# Design review of a minibinder against the antitoxin HigA

The binder covered a largely helical surface of HigA, an HTH-type transcriptional regulator and antitoxin, where leucine and aromatic side chains lay among charged residues and short loops. The structures and binding effects described here, however believable, were computed and never measured.

Target sequence: MEALRYTVIKSKAQYDSYCALLEEILFSDRSAEREDEVELLTLLIGHYDAQQRESISEDPVTLIKALMQGHGLSQNDLAAIVNRSKGYVSEILNRKKALPKDVIRILSAHFKISQEALNRPYGLTMG

Starting binder, 73 residues in three helices: SRVFNEAKKLLSELDSLELSKRDKKRLKWKKDFIQNIEEIYIKNGPNDALLYIQIIFTEYEEIKAFLDRVKSQ

Predicted complex (target, then binder):
């Protein structure tokens, strides 16, 4: 039986090591073999993250607000991007409405982040 | 971690260059974004590292393209 090059992550130390290795590969010269390593490490680290996510995770609205600020986008700009009214976008940003699937898809493509990060559950204010 | 440090290195290099008013504004947006995301990551502890590595590496590539464009003027 051959030894596995990578294993399922079972400790914080192993997690930190795999995260560091992923970053090392991202900043190195990339070959096809290294791209396969990026994909495998992404799967393993993501699996560990999901198992640990019983605790704190930032909700999508917080992430969207940070992305807007980092790209100099107003609520009008965001409304144009997602093809909605400014009022509708305001209600999303105030957590009065959930993110619909089409808005998640559009924002994921626009900001180049995973749909999973935008699809995380969060509380709505039904005031 | 390394992805934040590499992004900050590029931003520091941009700070040292003569920039148009528009490019100075874009630089400020990128600096604020990196800082805001790093603060969120620290607040959440070591969890969710993959999400933040992916976000910041995507941003690093955009900042590098920005730097390369400015240097090609």
């Amino acid at each position: 039986m051959e030894a596995l090059r990578y294993t399922v992550i079972k400790s914080k130390a192993q997690y930190d090591s795999y995260c560091a290795l992923l970053e090392e590969i991202l900043f190195s010269d990339r070959s096809a073999e290294r791209e396969d390593e990026v994909e495998l490490l992404t799967l393993l680290i993501g699996h560990y993250d999901a198992q640990q996510r019983e605790s704190i995770s930032e909700d999508p609205v917080t992430l969207i607000k940070a992305l807007m600020q980092g790209h100099g986008l107003s609520q009008n700009d965001l409304a144009a991007i997602v093809n909605r009214s400014k009022g509708y976008v305001s209600e999303i940003l105030n957590r009065k409405k959930a993110l619909p699937k089409d808005v998640i898809r559009i924002l994921s493509a626009h900001f180049k982040i995973s749909q999973e990060a935008l699809n995380r559950p969060y509380g709505l204010t039904m005031g | 971690s390394r992805v934040f440090n590499e992004a900050k290195k590029l931003l520091s290099e941009l700070d040292s260059l003569e920039l148009s008013k528009r490019d100075k504004k874009r630089l400020k947006w990128k600096k604020d974004f990196i800082q805001n995301i790093e603060e969120i990551y620290i607040k959440n502890g070591p969890n969710d590292a993959l999400l933040y590595i992916q976000i910041i590496f995507t941003e690093y590539e955009e900042i590098k393209a920005f730097l390369d464009r400015v240097k090609s003027q």

At the outset, binder helix 1 lay against target E23 and F27, helix 2 against target A66, L67 and G70, and helix 3 against target Y15, L22, L26 and I113, among others. Residues below are the binder's unless marked as the target's. Each mutant was made from, and compared with, the best design so far, called the working design.

1. Swapping V to E at position 3, K to F at position 30 and A to R at position 49 was predicted to be severely damaging. V3 had rested against target E23 and F27, A49 against target Y15, and K30 had only grazed the surface. A glutamate beside target E23 could be repelled, but no reliable pose emerged to show which swap was responsible.

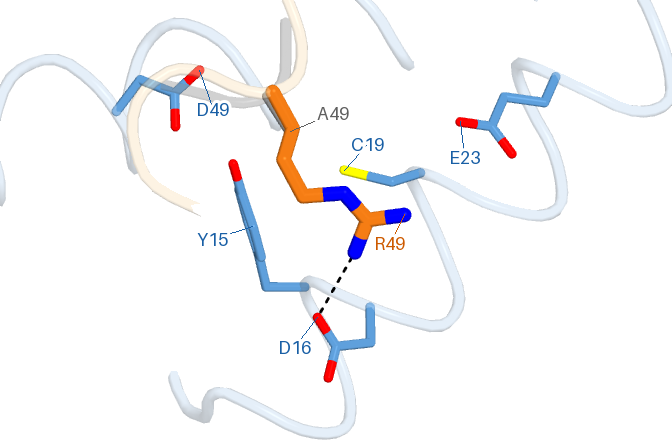
A to R at position 49 near target Y15, D16 and C19, with the old side chain gray, the new one orange and target residues blue. In every panel, a dashed line is a polar contact in that particular model; some don't hold up in repeat predictions, and the text doesn't count them.

2. With I to R at position 37 and N to Q at position 47, predicted affinity rose, and this mutant became the working design. In helix 2, I37 had scarcely reached target L63 and A66, whereas R37 formed a salt bridge with target E58. Loop residue Q47 gained only glancing contacts, so the charge pair seemed the likelier contributor, though neither swap was tested alone.

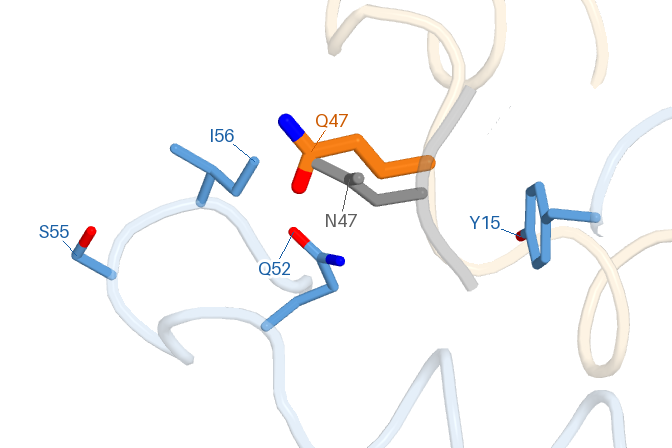
N to Q at position 47, with target Q52, S55 and I56.

3. The mutant carrying E to D at position 6 and Q to D at position 54 ranked far lower. E6 had leaned on target F27, while Q54 had touched target I113 and hydrogen-bonded to the backbone of target S114. The shorter aspartates may have fallen out of reach, but the binder could not be placed with confidence.

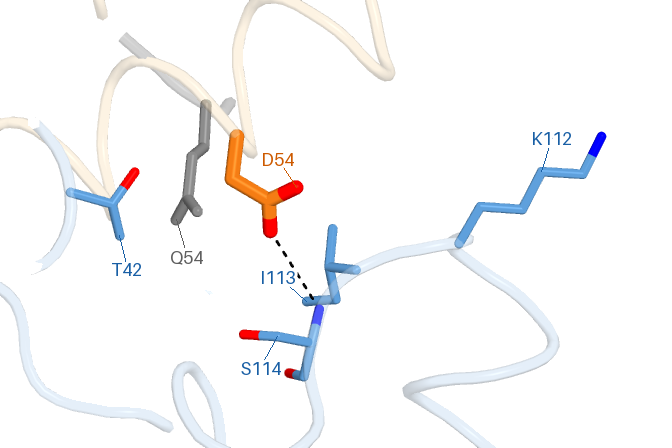
Q to D at position 54, with target K112, I113 and S114.

4. Combining A to R at position 49 with I to T at position 55 was predicted to be advantageous, and both swaps were kept. At the start of helix 3, R49 retained the backbone hydrogen bond to target Y15, added one to target D49, packed against target C19 and paired with the acidic target D16. These gains plausibly outweighed the smaller T55's reduced contact with target L67 and I113. In hindsight, the first mutant's trouble probably lay in its other swaps.

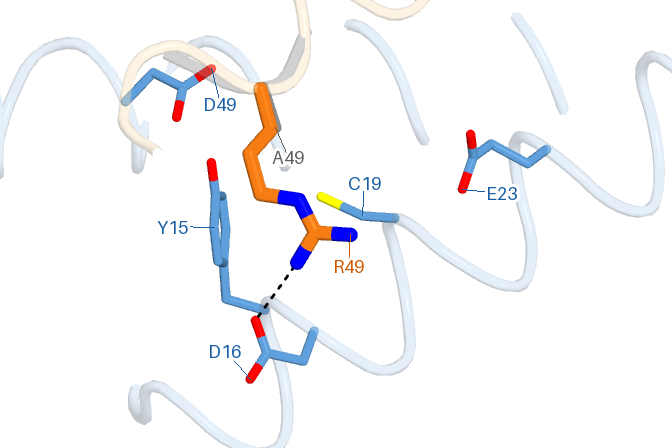
A to R at position 49, with target Y15, D16, C19 and D49.

5. Swapping P to G at position 46 and T to I at position 55 left the ranking about level, and the working design stayed. Loop position 46 made no lasting contact with either side chain. I55 recovered its packing against target L67 and I113, but R49 lost its hydrogen bond to target Y15, perhaps an even trade.

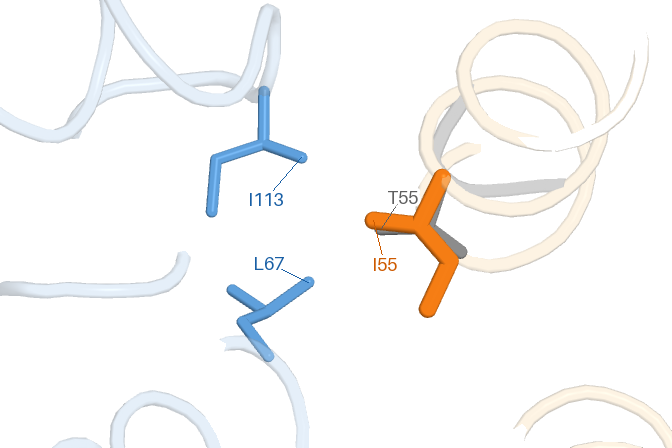
T to I at position 55, with target L67 and I113.

6. For E to R at position 59 and E to P at position 62, the predicted effect was strongly negative. E59 had hydrogen-bonded to target H71, which E62 had just brushed. With no dependable pose, the cause remained uncertain: proline could have disrupted helix 3, or the charge reversal could have spoiled the histidine contact.

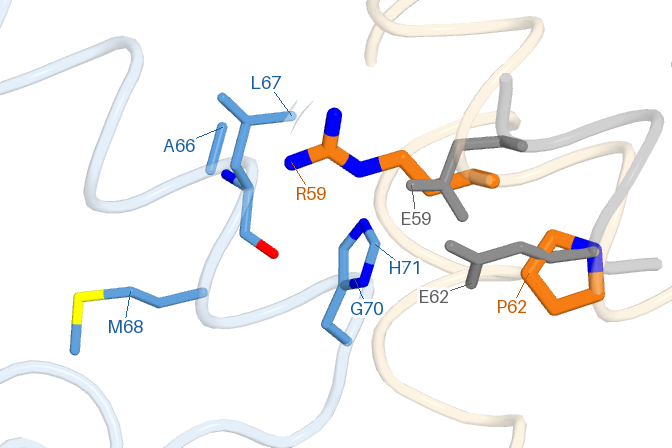
E to R at position 59 and E to P at position 62, overlaid on the earlier pose near target G70 and H71.

7. A mutant with R to K at position 37 and E to D at position 59 came out behind in the prediction. The salt bridge to target E58 and the hydrogen bond to target H71 both disappeared, and the binder shifted. Both swaps preserved charge, which suggested that reach and geometry also mattered.

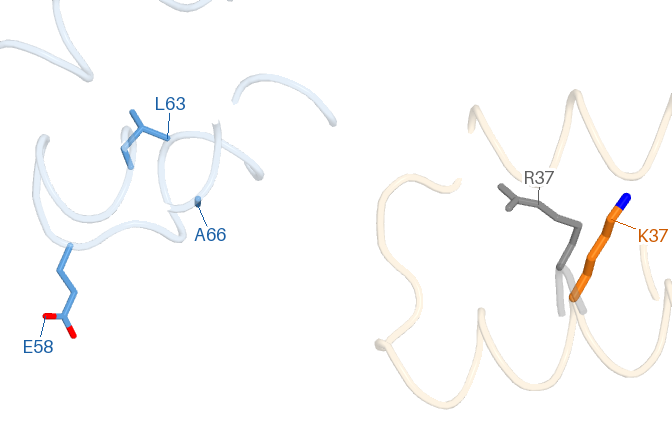
R to K at position 37, with target E58, L63 and A66.

8. After E to A at position 6 and R to G at position 37, predicted affinity fell sharply. A6 hardly reached target F27, and G37 had no side chain to offer target E58. The binder moved, and R2 let go of target E23 and F27. Trimming two separate contacts at once may have unseated it, and glycine may also have loosened helix 2.

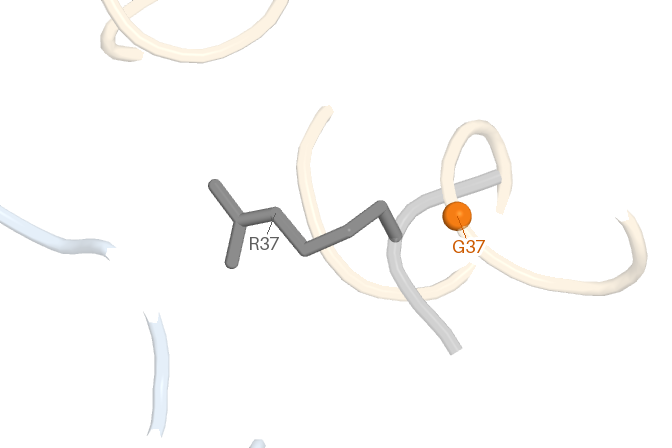
R to G at position 37, with the old binder laid onto the new pose and no target residue near enough to draw.

9. Together, R to M at position 26, W to G at position 29 and Y to F at position 60 ranked higher and entered the working design. M26 settled against target G72, where R26 had made no lasting contact. G29 gave up tryptophan's packing on target H71 and G72, while F60 kept the aromatic contact with target F27. Helix 3 gained packing on target L67, I113 and A117, although E59 lost its hydrogen bond to target H71. Less bulk at position 29 may have let the binder seat better, but the swaps were not separated.

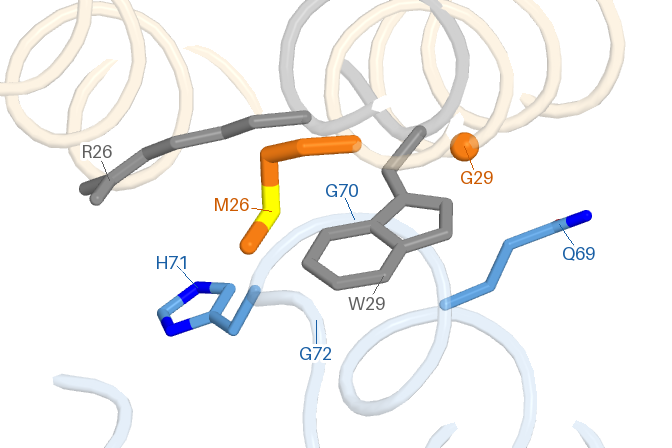
W to G at position 29 and R to M at position 26, with target Q69 through G72.

10. Swapping L to I at position 50, T to D at position 55 and E to D at position 62 was predicted to be highly damaging. I50 added contacts with target I45 and G46, but D55 lost target L67, D62 lost target H71, and the pose changed. One likely cost was bringing a carboxylate to the hydrophobic patch facing position 55.

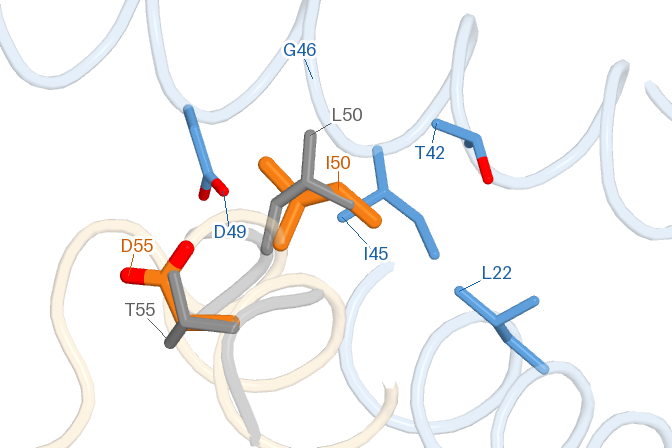
L to I at position 50 and T to D at position 55, with the old binder laid onto the new pose near target T42, I45 and G46.

11. With T to I at position 55, F to Y at position 60 and S to A at position 72, the design ranked lower. I55 added packing on target I113, Y60 stayed against target F27, and position 72 remained out of contact. S1 lost its hydrogen bond to target E23, but the contacts at the swapped positions did not explain the decline.

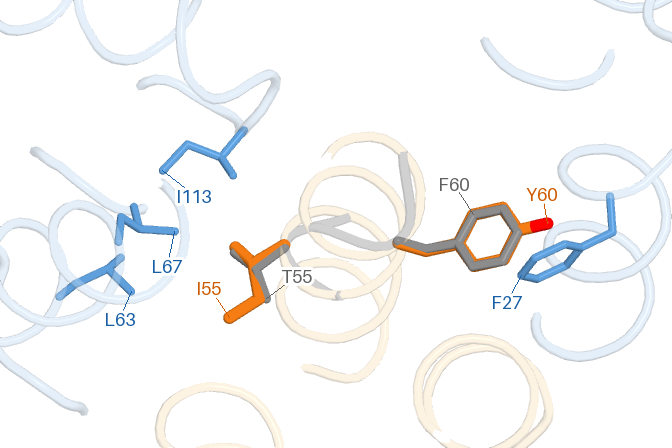
T to I at position 55 and F to Y at position 60, with target F27, L67 and I113.

12. The pairing of I to A at position 56 and F to Y at position 60 was predicted to be tolerated, without displacing the working design. Neither residue at position 56 engaged the target, and either ring at position 60 met target F27. The hydroxyl therefore seemed to matter little.

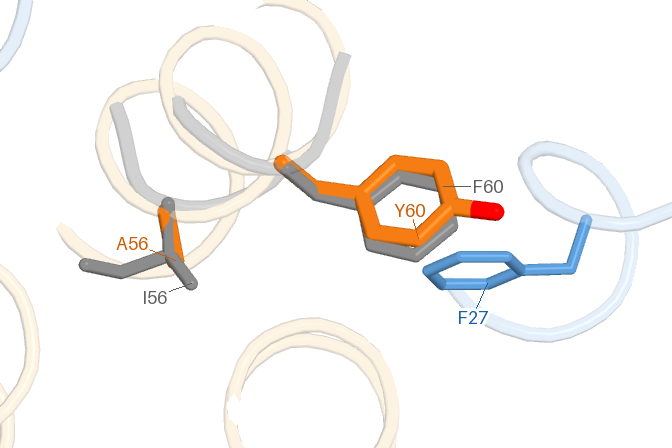
F to Y at position 60 and I to A at position 56, with target F27.

13. Following L to F at position 51 and E to L at position 59, predicted affinity fell. F51 kept target L63 and I113 but lost target A117, and nearby D48 lost its salt bridge to target R120. L59 touched target H71 as well as target G70. The ring at position 51 may have fitted less well than leucine.

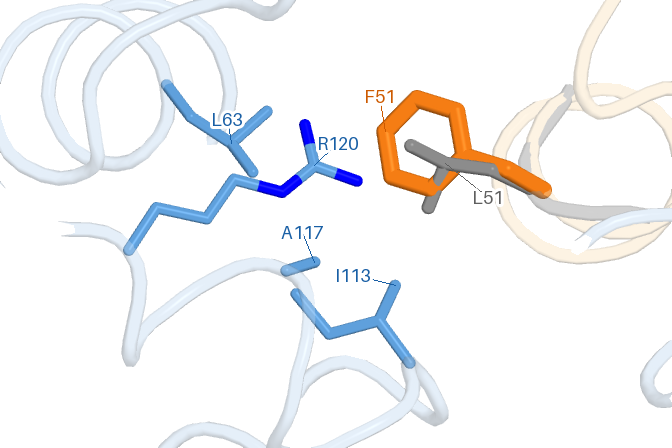
L to F at position 51, with target L63, I113, A117 and R120.

14. Swapping R to K at position 37 and Y to K at position 52 had a negative predicted effect. In a shifted pose, K37 hydrogen-bonded to the backbone of target H71 instead of pairing with target E58, and the previously unengaged position 52 met the same histidine. Again, a lysine at position 37 did not reproduce arginine's salt bridge.

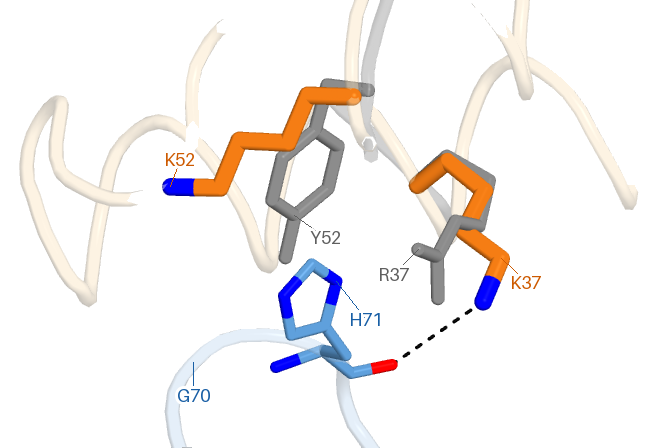
R to K at position 37 and Y to K at position 52, with the old binder laid onto the new pose near target G70 and H71.

15. The mutant with R to F at position 2 and Y to W at position 52 came out far behind in the prediction. F2 still lay against target E23 and F27, but positions 1 and 2 both lost their hydrogen bonds to the glutamate. W52 only skimmed target E58. Removing a positive charge beside an acidic patch may have hurt, though the contacts only partly explained so large a drop.

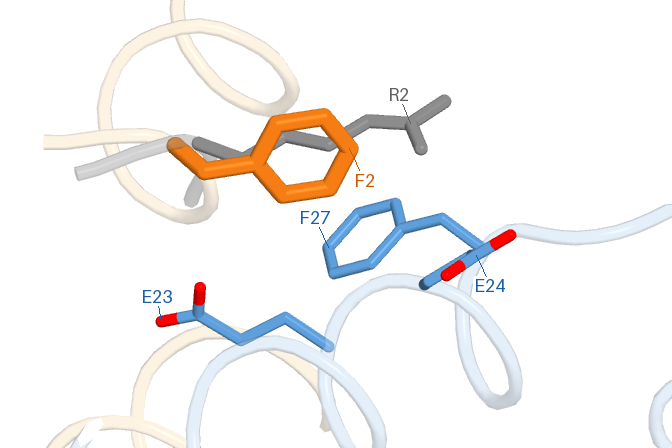
R to F at position 2, with target E23, E24 and F27.

16. With F to W at position 60 and E to K at position 61, the mutant ranked lower. W60 maintained the contact with target F27, but K61 lost the salt bridge that glutamate had made with target K112. The charge reversal was the more evident liability, though a cost from the larger ring could not be excluded.

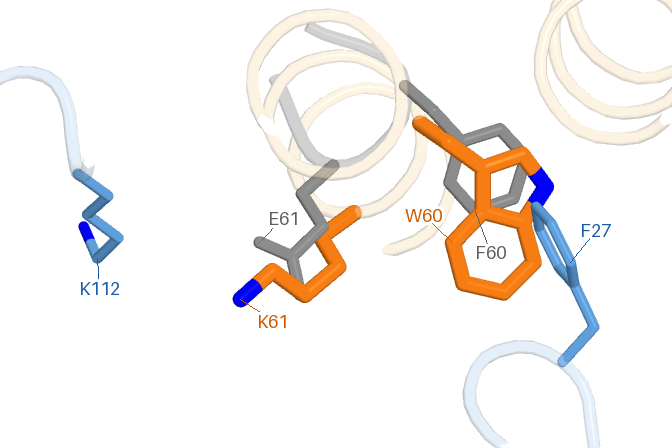
F to W at position 60 and E to K at position 61, with target F27 and K112.

The best design overall was mutant 9, which ranked far higher than the start and had a confidently predicted interface. It differed from the start by M26, G29, R37, Q47, R49, T55 and F60.

Final sequence: SRVFNEAKKLLSELDSLELSKRDKKMLKGKKDFIQNREEIYIKNGPQDRLLYIQTIFTEFEEIKAFLDRVKSQ

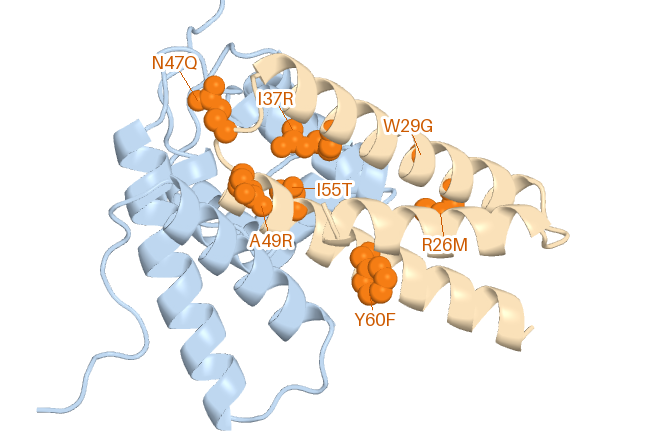
The whole final complex, with the target pale blue, the binder pale orange and side chains that differ from the start as orange spheres.

The predictions favored a hydrophobic center bordered by matched charges, although swaps always came in groups, so individual preferences remained inferences. In the center, F33 covered target A66 and L67, L51 met target L63, I113 and A117, I53 met target C19 and L22, and aromatic rings at positions 57 and 60 lay against target F27. Around it, the favored side chains were arginine at positions 37 and 49, for target E58 and D16, and glutamate at position 61, for target K112. The best design also kept R2 and E6 by target E23 and F27, Q54 by the backbone of target S114 and an uncharged threonine at position 55, with M26 and G29 near target Q69 through G72. The predictions disfavored mutants that shortened the long polar contacts, put a charge at position 55, enlarged L51, replaced R2 or Y52, reversed the charge of E61 or placed proline within helix 3.